Side-chain substitutions in a minibinder against ApaG

The site on the bacterial protein ApaG posed a mixed chemical problem: a binder had to cover strands bearing small and nonpolar side chains while accommodating the polar and charged groups around them. The starting design was a helical minibinder of 88 residues. Every structure and binding effect described here was computed, and none was measured.

Target sequence: MSDYQIKVDIKTEYLPRQSEPRKQQYAFAYHIAIANQGSESAQLISRHWIIIDGNQARQEVKGQGVVGEQPLITPGETFRYSSGVILETEVGTMSGTYHMLSETGTPFDAPIPTFLLAIPNAVH

Starting binder sequence: SNKEERLKLLIDLAIYAHKLTSKALNRELKKAIGEEKAEEVKKEMEKVAAEIWAVIESDNATIEDLKKMLRKAERMADKAERLIEENQ

In silico complex, binder last:
Amino acid sequence: MSDYQIKVDIKTEYLPRQSEPRKQQYAFAYHIAIANQGSESAQLISRHWIIIDGNQARQEVKGQGVVGEQPLITPGETFRYSSGVILETEVGTMSGTYHMLSETGTPFDAPIPTFLLAIPNAVH
Amino acid sequence: SNKEERLKLLIDLAIYAHKLTSKALNRELKKAIGEEKAEEVKKEMEKVAAEIWAVIESDNATIEDLKKMLRKAERMADKAERLIEENQ
């Protein structure tokens, strides 16, 4: 049986006040919940994001931790954080990986499911 | 609350970091002031974006540190936008 199962849930929000559509600047917030559904504690070490816009342009973001933290997430605990992103198009996607370290020292990847970024009424 | 204010500042900073490294802004700069001058501004914007990410990823940045970095990010973005507007 697996001793570490990480569930990643995402909510997004279009930010009209921080966007300038006439300049092809569409800003979004994303709100992440990382739940440890396994039996071992796991520490988030680093993140890797892949961002694809409506013109198929790709961006990658890599960094240590999230929002200044490398949280240790115990079984049954959920860690939450938020950040922002800007696209040149009204729609796009993000996906990626959290690089984790189990309490026994085993490194593993927690996949971030692909999620949509879209302004209201851009996706029917 | 202090936690909610910090969250909003972090979101704003991340958005500015992406804005300052955006291809769209760089393209508009090149059109407005030419490739050589646009490259100088691009390097300046990339430096500020790197400073933003360093502050975001810091484990001891205060709310005042975040606000100070946001003001710097806003000034850099404003400089770029004015160059575009004044040359169009």

The binder's first helix lay across the target's strands, its second met target E88, its third reached target R47 and G68, and its fourth approached target K23. Each mutant was compared with the reference, meaning the best design so far, which at first was the starting design.

Taken alone, the mutant with K to P at position 23 was predicted to bind about as tightly as the reference. In the second helix, binder K23 had made a backbone hydrogen bond to target E88. Proline rested against that residue instead, apparently an even trade, and was not kept.

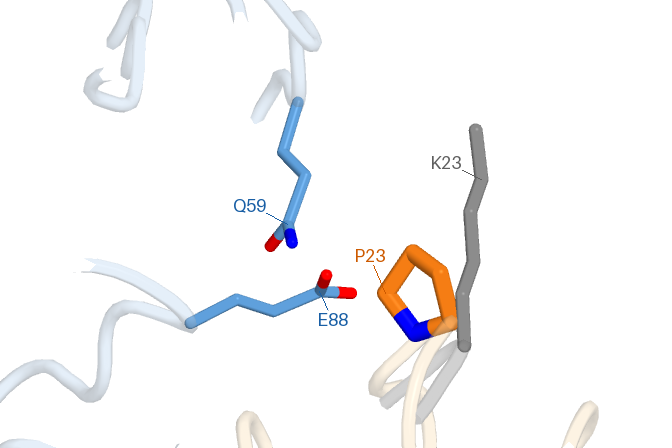
K to P at position 23 near target Q59 and E88, with the old side chain gray, the new one orange and target residues blue. Each close-up shows one of several predicted models, with close polar atoms joined by dashes; a bond that most other predictions lack is treated as absent in the text.

The predicted consequence of L to E at position 10 was preserved binding. Both side chains lay against target V67 from the first helix, suggesting that glutamate's methylene groups could stand in for part of leucine. The reference stayed as it was.

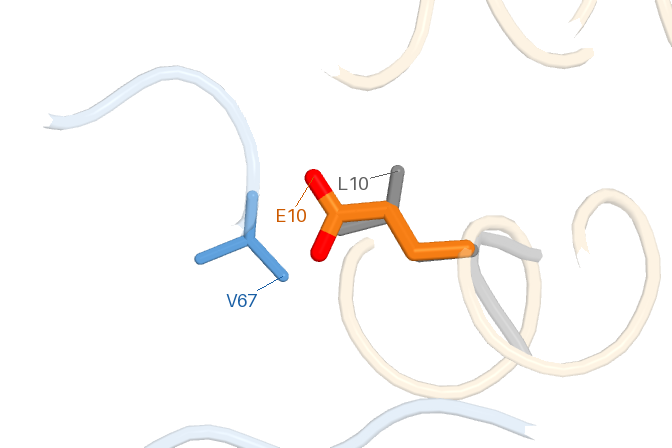
L to E at position 10, beside target V67.

With E to H at position 57, the complex was expected to form far less readily. Glutamate in the third helix had made a salt bridge with target R47 and touched G63, whereas the mutant could not be placed reliably. Histidine carries no negative charge, so losing the ion pair was a likely cause.

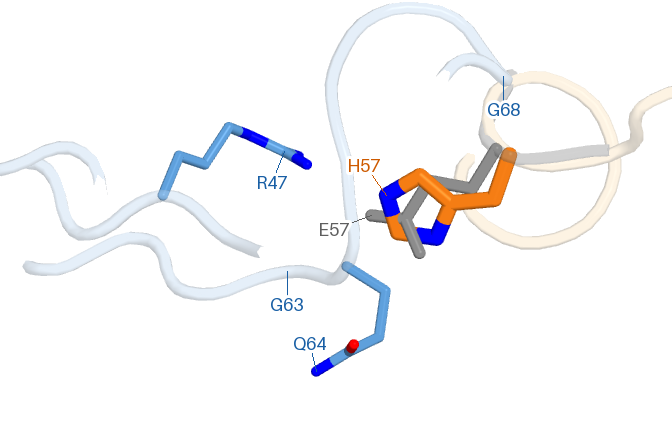
E to H at position 57, overlaid on the reference pose with target R47, G63, Q64 and G68.

In modelled binding, the mutant with L to V at position 7 was improved. Leucine in the first helix had pressed against target S82, which the shorter valine only grazed, and binder H18 lost its contact with target I86. These contacts did not explain the gain. V7 entered the reference.

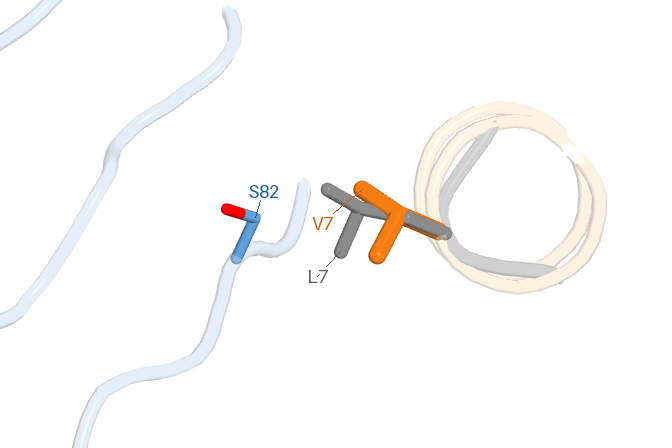
L to V at position 7, beside target S82.

The substitution E to Q at position 57 was a predicted loss for binding. The salt bridge to target R47 gave way to glancing contacts with R47, G63, Q64 and G68. Glutamine is about the size of glutamate but neutral, which pointed to charge as the useful property.

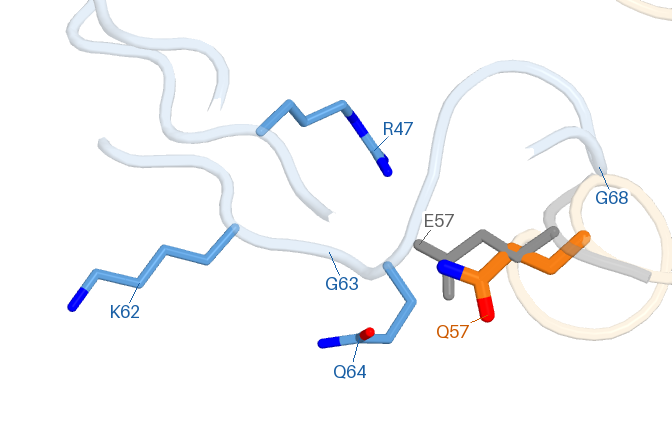
E to Q at position 57, near target R47, G63, Q64 and G68.

On its own, I to L at position 15 gave a mutant expected to bind more tightly than the reference. From the first helix, isoleucine had touched target A27, G84 and I86; leucine kept these and added Q18 and V85. Elsewhere, binder H18, W53 and E57 gained contacts with target I86, V61 and G63, respectively, while binder K19 left I86. Branching farther from the backbone probably suited this surface better, and L15 was carried forward.

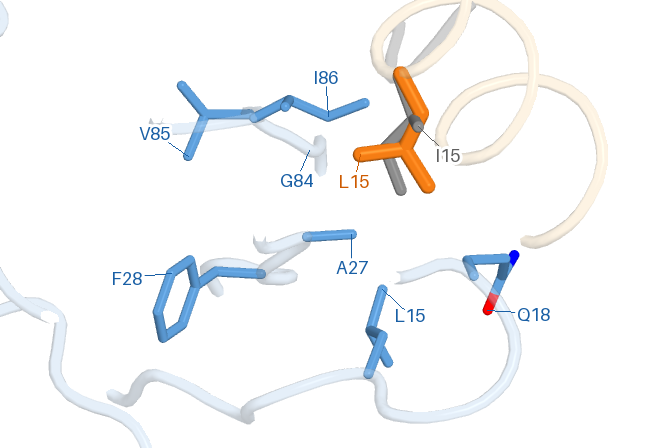
I to L at position 15, among target Q18, A27, G84, V85 and I86.

The computed consequence of E to L at position 81 was greatly weakened binding. Glutamate in the fourth helix had paired with target K23, which leucine scarcely reached. That salt bridge seemed to be worth more than any relief from the like charge of nearby target E20.

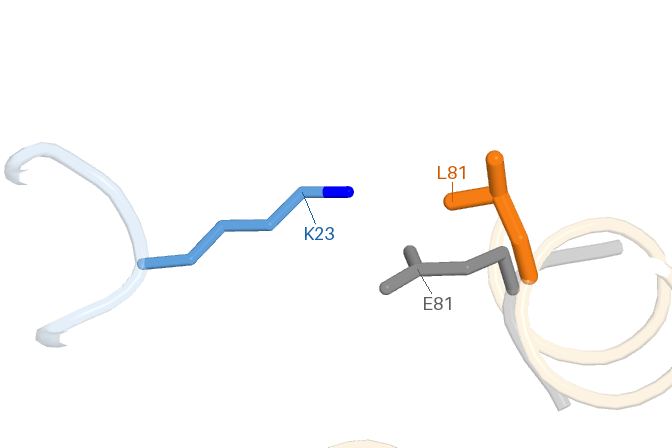
E to L at position 81, beside target K23.

After L to R at position 10, the complex was predicted to assemble much less readily. Arginine still touched target V67, but binder W53 lost target V61, and binder H18 gained a hydrogen bond to the backbone of target G84. Since glutamate had been tolerated, arginine's length or positive charge was a likelier cause than polarity alone.

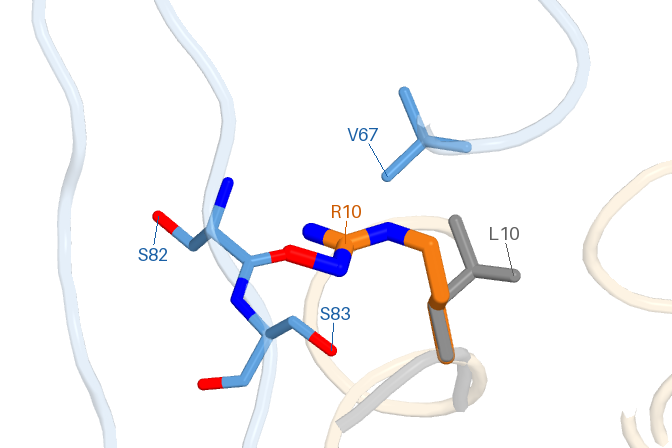
L to R at position 10, near target V67, S82 and S83.

As for predicted binding, the mutant with E to S at position 57 was severely impaired. Glutamate had lain against target R47 and G63, while the serine mutant had no dependable modelled arrangement. A short, neutral side chain presumably could not replace the salt bridge to R47.

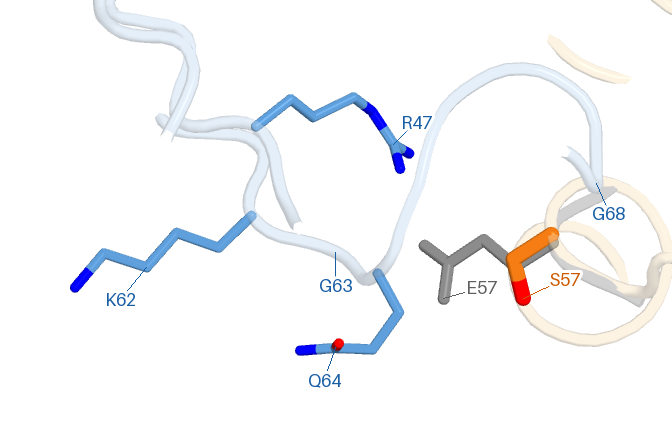
E to S at position 57, overlaid on the reference pose near target R47 and G63.

Tried again with binder L15 in place, E to Q at position 57 was a large computed loss for binding. This time no trustworthy placement emerged. The penalty differed between backgrounds, but both results suggested a need for a negative charge opposite target R47.

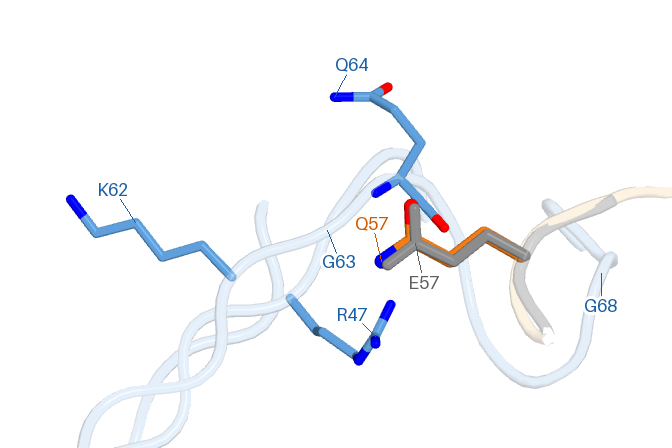
E to Q at position 57, superimposed on the reference pose near target R47 and G63.

By itself, E to R at position 28 yielded a mutant predicted to hold the target more tightly. Glutamate in the second helix had made no lasting target contact. Arginine lay against target K23, and binder K19 regained target I86. The added packing may have outweighed repulsion between the two positive side chains. R28 joined the reference.

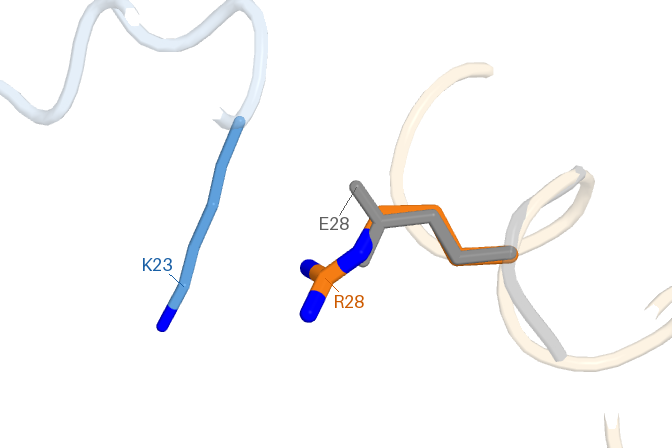
E to R at position 28, beside target K23.

The expected result of L to W at position 15 was much weaker binding. Leucine had fitted among target Q18, A27, G84, V85 and I86, but the mutant's position on the target was uncertain. The indole ring was probably too bulky for a space that accepted isoleucine and leucine.

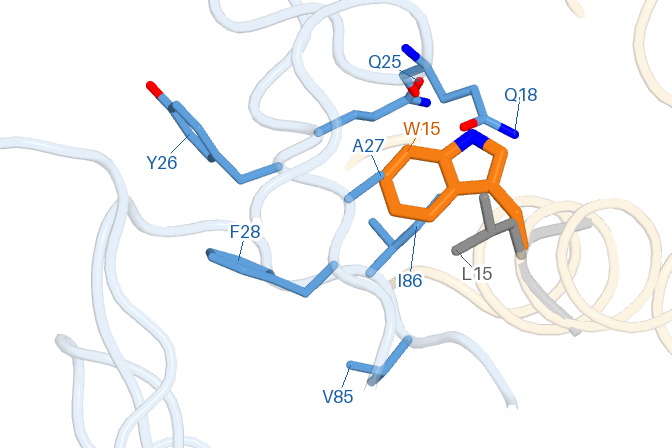
L to W at position 15, overlaid on the reference pose with target Q18, A27, V85 and I86.

With W to Y at position 53, the modelled complex formed far less readily. Both rings, projecting from the third helix, touched target V61, and binder A24 gained a contact with target Q24. The contacts left the loss unexplained, although tryptophan's broader nonpolar face may have mattered.

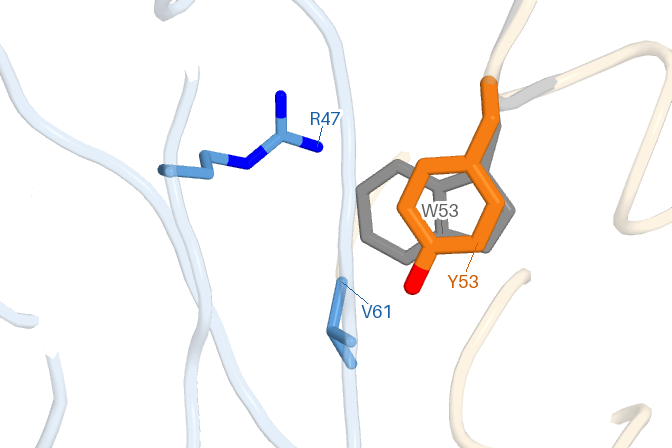
W to Y at position 53, near target R47 and V61.

In computed binding, the mutant with E to F at position 81 was strongly impaired. Phenylalanine leaned on target K23 but could not form glutamate's salt bridge. Binder R28 also lost that lysine, and binder R27 lost a hydrogen bond to target Q24. As with leucine, nonpolar surface seemed a poor replacement for charge.

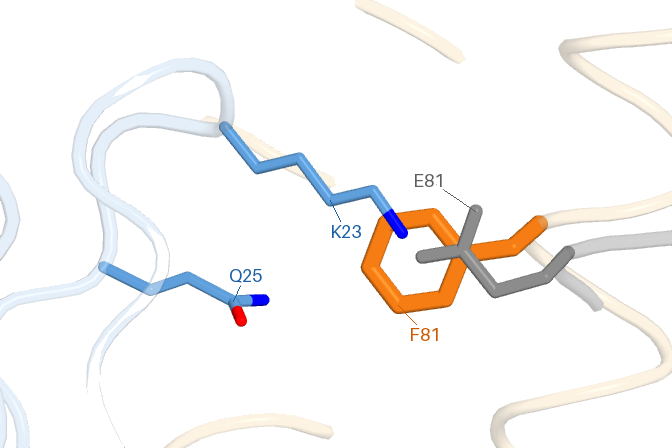
E to F at position 81, near target K23 and Q25.

The substitution S to R at position 22 was a modelled loss for binding. This loop serine had only brushed target E88, whereas arginine hydrogen-bonded to target Q59 and lay against Q59, I86 and E88. Ordering and partly desolvating a long, charged side chain may have cost more than these contacts returned.

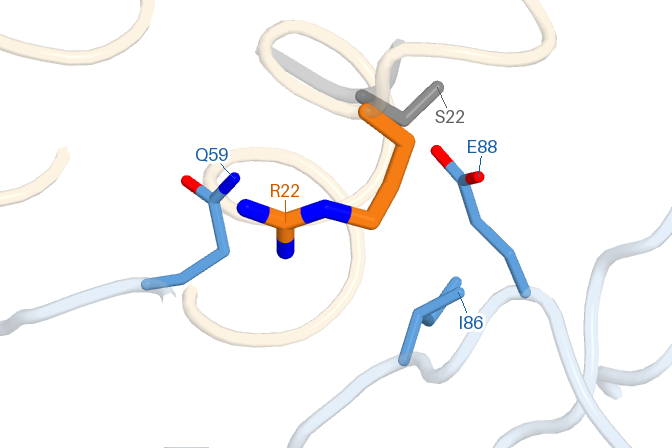
S to R at position 22, near target Q59, I86 and E88.

Considered alone, the mutant with D to Q at position 59 was expected to bind about as tightly as the reference. The loop aspartate had skimmed target G68, and glutamine added only a faint contact with Q70, consistent with a peripheral position. The reference was retained.

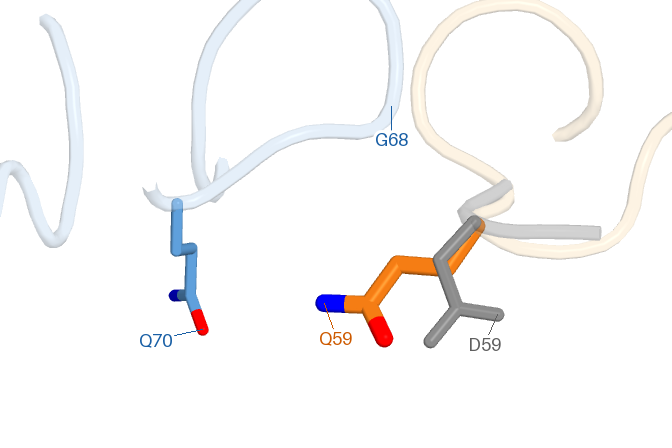
D to Q at position 59, near target G68 and Q70.

The predicted consequence of D to P at position 59 was strengthened binding. Proline, like aspartate, hardly touched target G68, so contacts offered no explanation. Because glutamine had removed the charge without benefit, proline's restriction of the loop backbone was a plausible cause. P59 was kept.

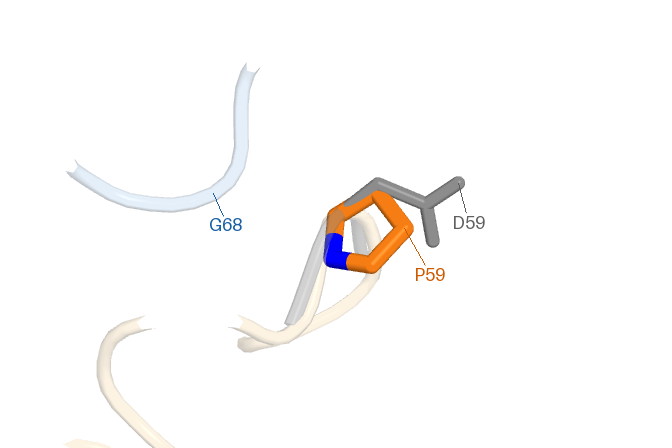
D to P at position 59, beside target G68.

The best design overall combined L to V at position 7, I to L at position 15, E to R at position 28 and D to P at position 59. It was predicted to bind far better than the starting design, and its interface was modelled with confidence.

Final binder sequence: SNKEERVKLLIDLALYAHKLTSKALNRRLKKAIGEEKAEEVKKEMEKVAAEIWAVIESPNATIEDLKKMLRKAERMADKAERLIEENQ

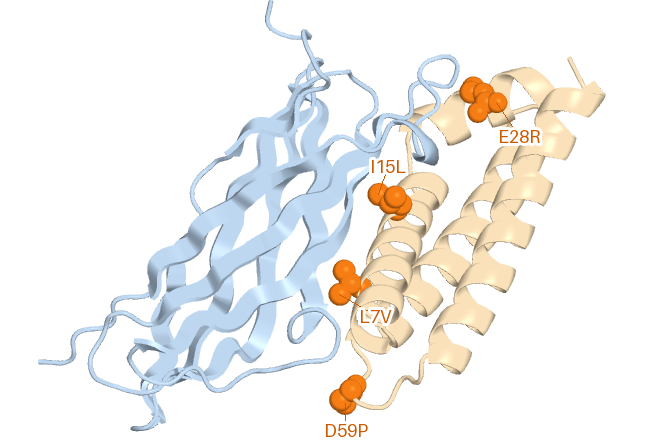
The final complex, with the target pale blue, the binder pale orange and side chains that differ from the start as orange spheres.

The predictions favored a nonpolar first-helix face on the target's strands, with leucine at binder position 15 alongside I11, A14 and H18, and tryptophan at position 53 against target V61. They also favored glutamates at positions 57 and 81, paired with target R47 and K23. The salt bridge from binder R27 to target E88 and the backbone hydrogen bond from binder I56 to target G68 persisted, though neither position was varied. At the margins, the predictions preferred a small valine at position 7, arginine at 28 and proline at 59. The changes to avoid were removing the negative charge at 57 or 81, placing tryptophan at 15 or tyrosine at 53, and introducing arginine at 10 or 22.